# Side-chain recognition between an antibody Fv and the protease Prp

The target was the ribosomal processing cysteine protease Prp from Eubacteriales.

Target sequence: MITVNIFMSEDDKVIGLEVTGHADYSEFGSDIVCSAVSALTQTALLGLINVAKLDIKYCIDKGLLRFSIPHIEDRDVSLKASAIVDTMVMGLENISKNYSPYIRIVVKREV

Starting Fv, with the heavy chain (HC) and light chain (LC) each numbered sequentially: VH: QVQLVQSGAEVKKPGASVKVSCKAFGYTFTLFTYHWVRQAPGQGLEWVGWISPLDGETNYAQKFQGRVTMTRDTSISTAYMELSRLRSDDTAVYYCARSYLAFTGFDIWGQGTMVTVSS VL: DIQMTQSPSSVSASVGDRVTIACRASESILYRLNWYQQRPGKAPQLLIYAAEELESGVPSRFSGSGSGTDFTLTINSLQPEDFATYYCQQNNNYTGTFGGGTKLEIK

A model of the two together, with the target as the first chain:
């Protein structure tokens, strides 16, 4: 099962993501979900770094992806970052609709 | 301030329709799913359905299929629920609520709209 | 359609007591179970989502547990403000079915 923790600020902005996965083994559903989640989340990370031009703190390892989005003062940069991460979250929800036994999505708010 | 504000109380006769509005303040309207939940006097909560404001996709509880229509106007950050062919047992407080994803909790609720159906 | 059975329908307790409320789904809903508190004349308020996750600002005396079909809300050391009606809700199949409610009354 893959666990996706989405971290949100009090004003409903995505401020971080953590994906942990244990491919305990299955051929069919687990492999597809792992690939789909990896593609979505790593593409969003690339967008944040290269399109929004953010200095993103991240960690990628086997079975782990984590990144944090810094506070953004510039309105244009904030808009780009929001568009990237909100699109990623919509994609994750769509995966969860079709593969719910293989993915747990939890939204956690920071104070 | 993040909040949902609903239209005022309505009194209707059997057979009429009612349209309740739910306006979002303080956040991006299209990031959330909007649910309608009703509560008859002295009774529990009953889920009516949801609408996704981005594409207008809806899902209604079977009990309300064919009588309820949910719409939205993204330009004014407002969700709507219309219930037709009203009966006296439709008398209830109607709440709107938001969820971040369709399967997450409803973290913000409107104040409720009393709809009274009487002959 | 998923049916949600909540028990008990009412409970009397004293300030300082521990109370548990049960919720059972007619089929597995995985972790997709929420708990709400409703005070008289007020809209419901989210307490717990994803079976176990405490909503921001909710006191730590509230806790949720369970998965699959059987879920529990626990309130440790009841306070005067905890006397309200509690609802469970599933949203696993993209519907929002509520349990029948549990009214928690002061003894």
């Amino acid at each position: 099962m893959i666990t996706v923790n989405i971290f949100m600020s009090e004003d409903d902005k995505v401020i971080g993501l953590e994906v942990t996965g244990h491919a305990d083994y299955s051929e069919f559903g687990s492999d597809i979900v792992c690939s789909a989640v990896s593609a979505l989340t790593q593409t969003a990370l690339l967008g944040l770094i290269n399109v929004a031009k953010l200095d993103i703190k991240y960690c990628i390892d086997k079975g782990l992806l984590r990144f944090s989005i810094p506070h953004i003062e510039d309105r244009d940069v904030s808009l780009k970052a929001s568009a990237i991460v909100d699109t990623m979250v919509m994609g994750l929800e769509n995966i969860s609709k079709n593969y719910s036994p293989y993915i747990r999505i939890v939204v956690k708010r920071e104070v | 301030q993040v909040q949902l504000v609903q239209s005022g109380a309505e009194v209707k006769k059997p057979g009429a329709s009612v349209k309740v509005s739910c306006k979002a303040f303080g956040y991006t309207f299209t990031l959330f799913t909007y649910h309608w939940v009703r509560q008859a006097p002295g009774q529990g909560l009953e889920w009516v359905g949801w609408i996704s404001p981005l594409d207008g996709e809806t899902n209604y509880a079977q009990k309300f299929q064919g009588r309820v229509t949910m719409t939205r106007d993204t330009s004014i950050s407002t969700a709507y629920m219309e219930l037709s062919r009203l009966r006296s047992d439709d008398t209830a407080v109607y709440y709107c609520a938001r969820s971040y994803l369709a399967f997450t909790g409803f973290d913000i609720w409107g104040q409720g709209t009393m709809v009274t159906v009487s002959s | 359609d998923i049916q949600m059975t909540q028990s008990p329908s009412s409970v009397s307790a004293s300030v300082g007591d521990r109370v548990t409320i049960a919720c059972r789904a007619s089929e597995s809903i995985l972790y997709r179970l929420n708990w709400y508190q409703q005070r008289p004349g007020k809209a419901p308020q989210l307490l717990i989502y994803a079976a176990e996750e405490l909503e921001s600002g909710v006191p730590s005396r509230f806790s949720g547990s369970g998965s699959g079909t059987d879920f529990t809300l626990t309130i440790n050391s009841l306070q005067p403000e905890d006397f309200a009606t509690y609802y469970c809700q599933q949203n696993n199949n993209y519907t929002g079915t509520f349990g029948g409610g549990t009214k928690l009354e002061i003894k």

All structures and outcomes described here came from computation, and none was measured by experiment.

## CDR-L1, CDR-H3 and their neighbors

Round 1 combined LC L30D and LC R32Y. Judged against the starting design, the pair conferred greatly diminished predicted binding. In CDR-L1, LC L30 had rested against target S100 and LC R32 had hydrogen-bonded to target S96, both helical residues. The variant could not be placed reliably on the target, so its contacts were unknown and neither swap could be singled out.

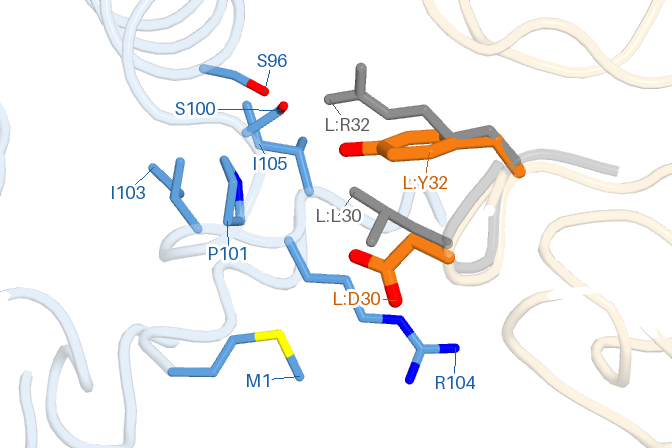
LC R32Y and LC L30D near target S96, S100 and P101, with old side chains in gray, new ones in orange and target residues in blue. Only one of the repeated predictions is pictured each time, with dashes for its possible hydrogen bonds; the text goes by what most predictions agree on, which may be fewer bonds.

Round 2 paired HC Y100F with LC R32K. As far as predicted binding went, the combination was severely detrimental. HC Y100, in CDR-H3, had lain against a hydrophobic patch of target M8, V89 and V107. Phenylalanine kept the ring without its hydroxyl, and lysine kept the charge without arginine's broad hydrogen-bonding group. Although both swaps were conservative, no dependable complex emerged to show which mattered.

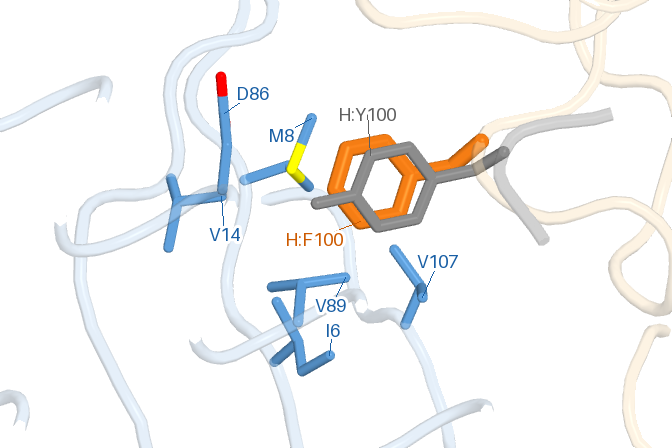
HC Y100F beside target M8, D86, V89 and V107.

Round 3 tested HC L101H. Next to the best design so far, this variant was predicted to bind far worse. The CDR-H3 leucine had packed against target E93, whereas the histidine variant's position was uncertain. A polar ring was probably a poor substitute for an aliphatic side chain, even beside an acid.

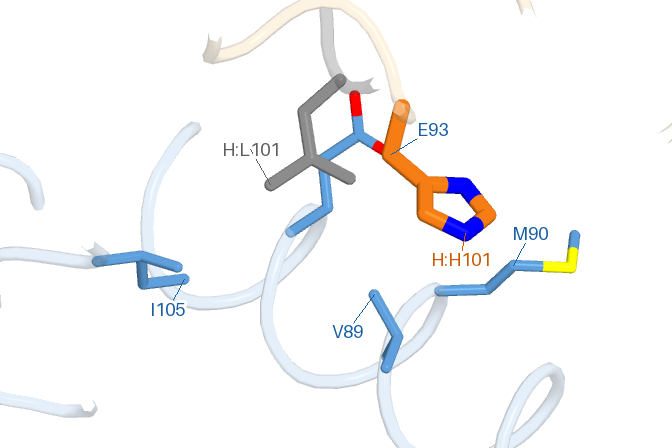
HC L101H among target V89, M90, E93 and I105.

Round 4 introduced HC F103N and LC E53W. The binder bearing them was modelled to engage the target much less tightly than the best design so far. HC F103 had covered target E93 and I105, while LC E53, in CDR-L2, had touched target V106. Without a trustworthy new structure, lost hydrophobic surface and crowding by tryptophan both remained possible causes.

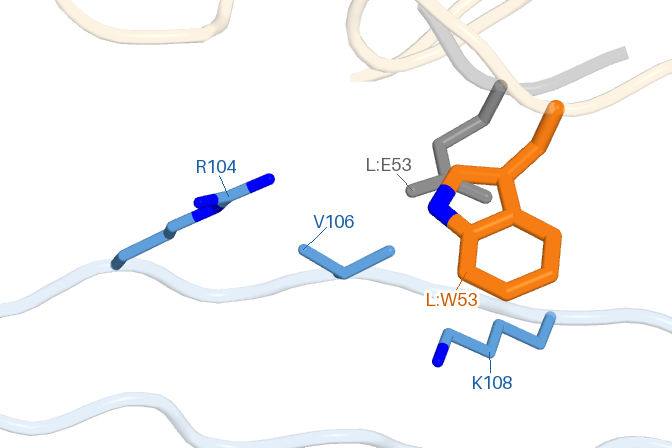
LC E53W near target R104, V106 and K108.

Round 5 made the single swap LC Y31S, and predicted binding dropped steeply. The tyrosine had leaned on target R104 and hydrogen-bonded to the backbone of target I105, in a strand. Serine was presumably too small to replace that packing, although the variant gave no reliable geometry to confirm this.

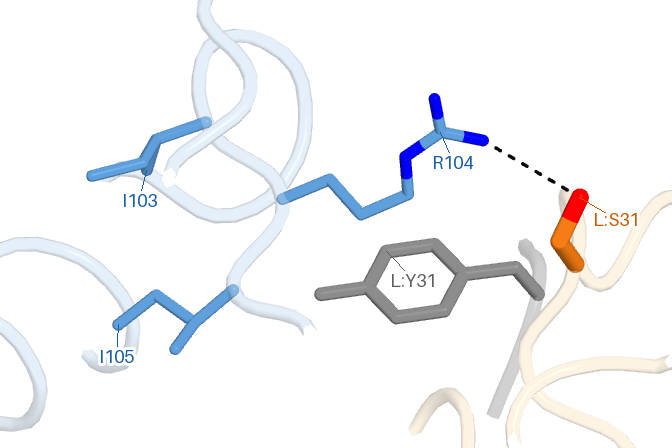
LC Y31S beside target I103, R104 and I105.

Round 6 joined HC L54V to LC Y31L. Judged against the best design so far, the swaps conferred sharply diminished computed binding. HC L54, in CDR-H2, had made no lasting target contact, so suspicion fell on the loss of LC Y31. The binding mode was again unresolved, and the starting design stayed in place.

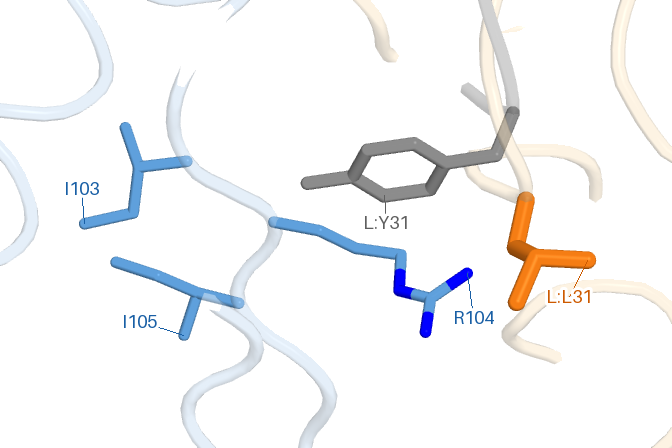
LC Y31L beside target I103, R104 and I105.

## The heavy-chain loops and target D86, E93 and D12

Round 7 brought in HC L31R and LC I29V. For predicted binding, the pair was beneficial. In CDR-H1, HC L31 had only grazed target D86, but arginine packed against that helical aspartate, formed a salt bridge with it and hydrogen-bonded to target S82. LC position 29 had no steady partner before or after, while LC A50 gained packing on target V106. The charge pairing was the likelier cause, though it was not tested alone. Both swaps were carried forward.

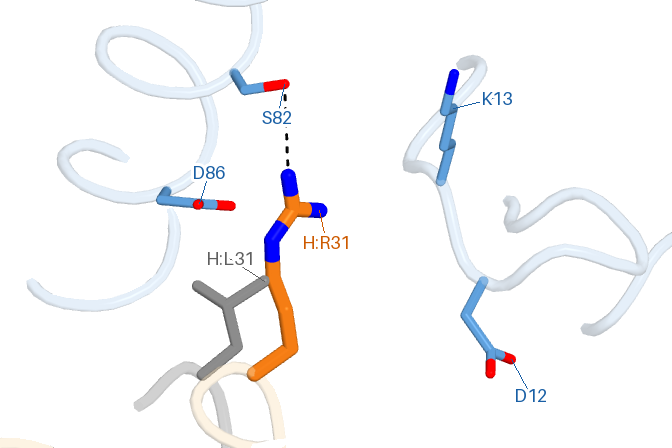
HC L31R with target D12, S82 and D86.

Round 8 combined HC F103L and LC Y31I. Next to the best design so far, the variant was predicted to bind about equally well. HC L103 retained packing on target E93 and I105 and also reached V107. LC I31 still lay against target R104 but lost the packing and backbone hydrogen bond at I105.

Other contacts shifted too: HC Y100 gained a hydrogen bond to target D86, for example, while LC R32 lost its bond to target S96. Gains and losses apparently balanced, so tyrosine at LC 31 was dispensable in this setting. The contacts did not explain why isoleucine fared differently from leucine in round 6, where the other swaps and the parent also differed. Neither swap was kept.

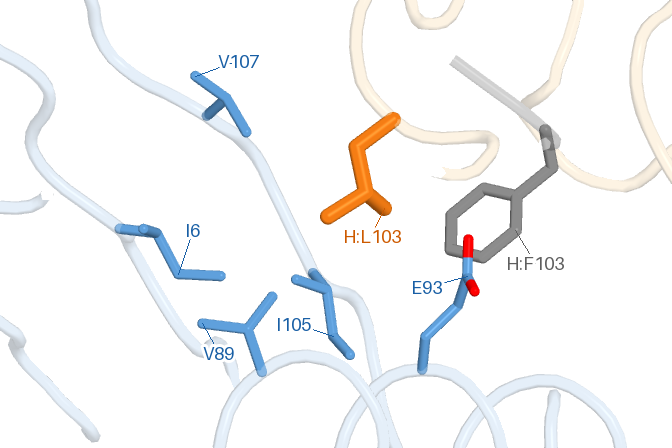
HC F103L near target E93, I105 and V107, with the old binder laid onto the new pose.

Round 9 tested HC T33Y alone. The binder bearing it was predicted to engage the target more tightly than the best design so far. Threonine had made no persistent contact, whereas tyrosine packed on target E93 and hydrogen-bonded to it. The long, hydroxyl-tipped side chain probably spanned a gap that threonine could not. Meanwhile, target V107 gained packing from HC L101 and HC T104 and lost it from LC Y49. The swap was retained.

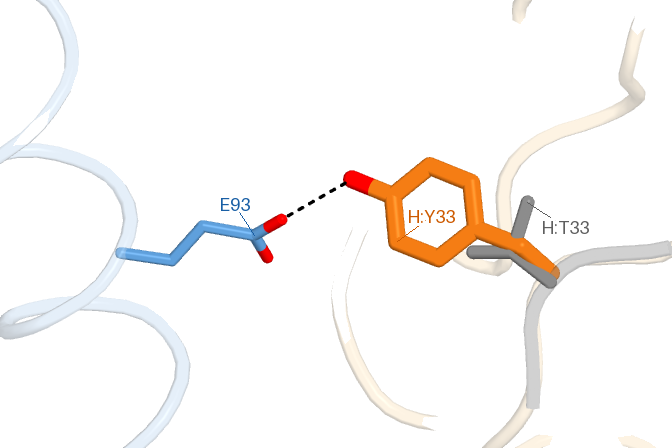
HC T33Y beside target E93.

Round 10 added HC F32Y and HC S52R, and predicted binding rose. HC F32 had packed against D12 in a target loop. Tyrosine preserved that contact and added hydrogen bonds to target D12 and R109, in keeping with a hydroxyl's ability both to donate and to accept. Neither serine nor arginine at HC 52 held on to the target, and the packing around target V107 reverted to its earlier arrangement. The hydroxyl offered the simplest explanation, but the swaps were not separated, and both were carried forward.

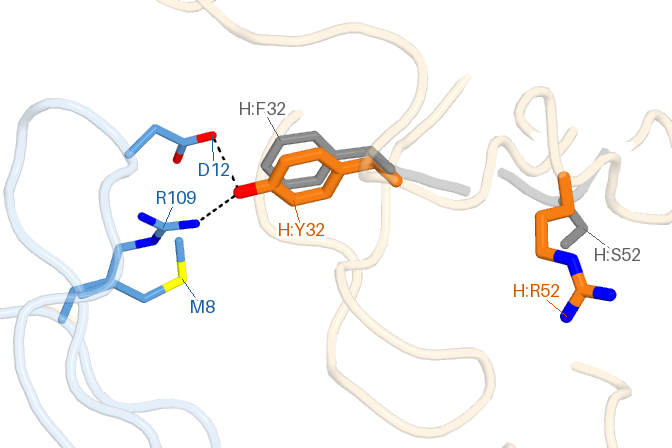
HC F32Y and HC S52R, shown with target M8, D12 and R109.

## The target strand at V106 and V107

Round 11 paired HC T104Y with LC Y49N. Judged against the best design so far, they conferred diminished predicted binding. The framework residue LC Y49 had packed on target V106 and V107 and hydrogen-bonded to the V107 backbone. Asparagine lost these contacts, and HC Y104 took them over from a position where threonine had scarcely reached the strand.

The exchange appeared to carry a cost nearby. Target I105 lost its packing with HC F103 and its backbone bond to LC Y31, and the salt bridge from LC E53 to target K108 disappeared. New bonds to the backbone of target I103 and R109 seemingly did not compensate, and the pair was set aside.

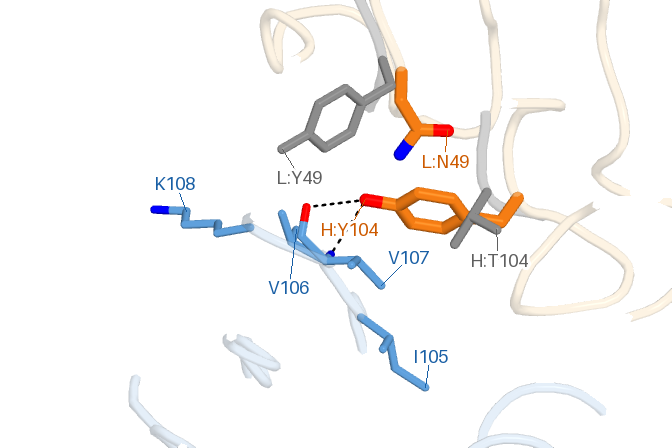
HC T104Y and LC Y49N along target I105, V106, V107 and K108.

## The helical face at D86 and E93

Round 12 introduced HC R31I and HC Y33V. As far as computed binding went, they were strongly detrimental. Isoleucine gave up the salt bridge to target D86 and merely brushed target D12, while valine no longer reached target E93. HC R52 picked up a salt bridge to that glutamate, but the HC A102 backbone lost its hydrogen bond to it, and HC Y27 and HC L54 lost packing on target D12 and M90, respectively. Short, nonpolar branches seemed ill suited to this acidic surface, and neither was kept.

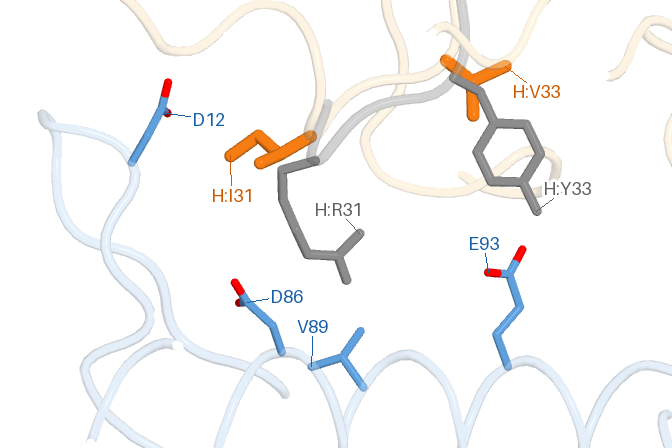
HC R31I and HC Y33V with target D12, D86 and E93.

Round 13 tested HC L101K. Next to the best design so far, the variant was expected to bind far worse. Leucine had packed on target E93 and I105. Lysine formed a salt bridge with the former but left the latter, and HC Y27, HC Y33 and HC L54 all lost packing. Together with the histidine of round 3, this suggested that the site needed a nonpolar fit more than a complementary charge. Leucine stayed.

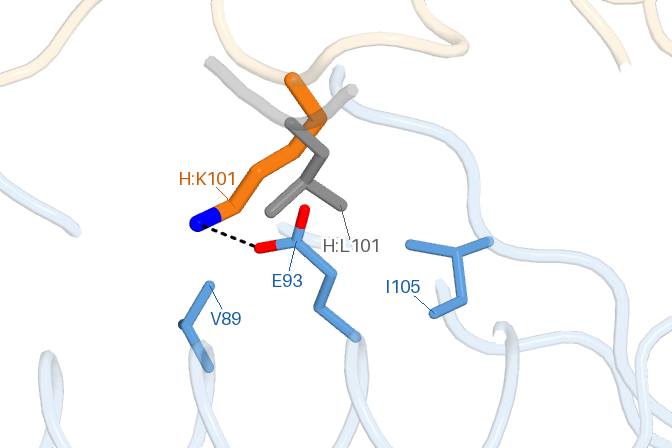
HC L101K among target V89, E93 and I105.

## CDR-L1 and CDR-H1 on the flanks

Round 14 combined LC L30Q and LC Y31D. The binder bearing them was modelled to engage the target less tightly than the best design so far. Glutamine only skimmed target S100 and P101, where leucine had packed. Aspartate stayed against target R104 and formed a salt bridge with it, but lost the bond to the target I105 backbone. Target R104 also lost its salt bridge to LC E52 and its hydrogen bond to the LC A50 backbone, so the new charge may simply have displaced existing partners. The swaps were dropped.

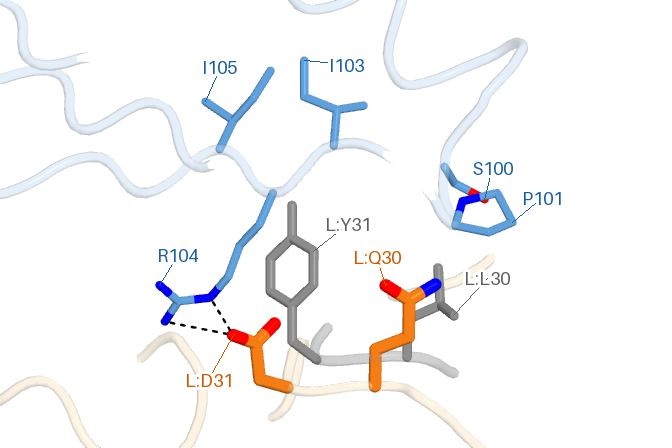
LC Y31D and LC L30Q near target S100, P101, R104 and I105.

Round 15 made the swaps HC Y27N and HC R31K, and predicted binding stayed roughly level. Asparagine kept only a glancing contact with target D12, on which tyrosine had packed. Lysine preserved the salt bridge to target D86 and packed against it, suggesting that positive charge mattered more at HC 31 than arginine's particular shape. The pair was not adopted.

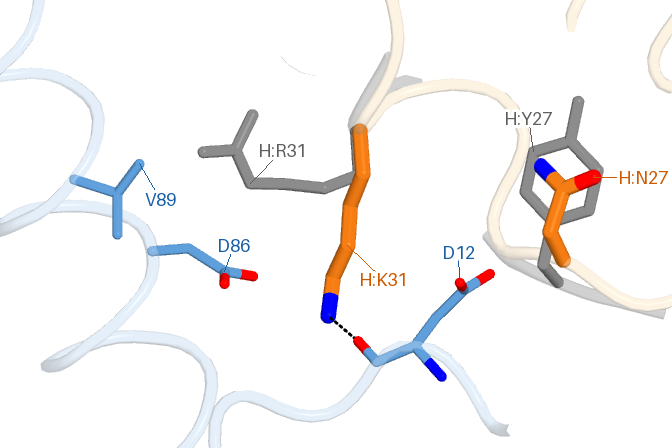
HC R31K and HC Y27N with target D12, D86 and V89.

## The interface as a whole

The best design overall was that of round 10, which carried HC L31R, HC F32Y, HC T33Y, HC S52R and LC I29V. It was predicted to bind far better than the start, with a confidently modelled interface.

Final sequence: VH: QVQLVQSGAEVKKPGASVKVSCKAFGYTFTRYYYHWVRQAPGQGLEWVGWIRPLDGETNYAQKFQGRVTMTRDTSISTAYMELSRLRSDDTAVYYCARSYLAFTGFDIWGQGTMVTVSS VL: DIQMTQSPSSVSASVGDRVTIACRASESVLYRLNWYQQRPGKAPQLLIYAAEELESGVPSRFSGSGSGTDFTLTINSLQPEDFATYYCQQNNNYTGTFGGGTKLEIK

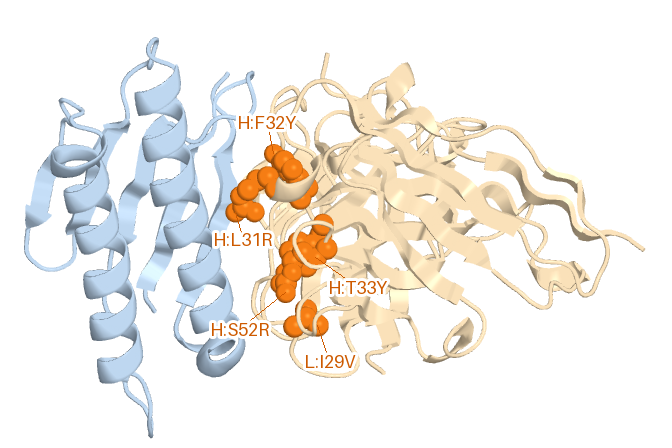
The whole final complex, with the target in pale blue, the binder in pale orange and side chains that differ from the start as orange spheres.

The predictions favored a CDR-H1 matched to the target's acids: a long, positive side chain at HC 31 for target D86, tyrosine at HC 33 for target E93, and probably tyrosine at HC 32 for target D12 and R109. In CDR-H3 they favored nonpolar packing, with HC Y100 on target M8, V89 and V107, and with leucine at HC 101 and phenylalanine or leucine at HC 103 against target I105. On the light chain, they favored leucine at LC 30 against target S100 and P101, and tyrosines at LC 31 and LC 49 bonded to the target's strand backbone, although isoleucine at LC 31 was tolerated in one combination.

They argued against polar or charged residues at HC 101, against serine at LC 31, and against shortening HC 31 and HC 33 together to nonpolar branches. They also warned against accepting a new salt bridge at the expense of the packing and hydrogen bonds already around it.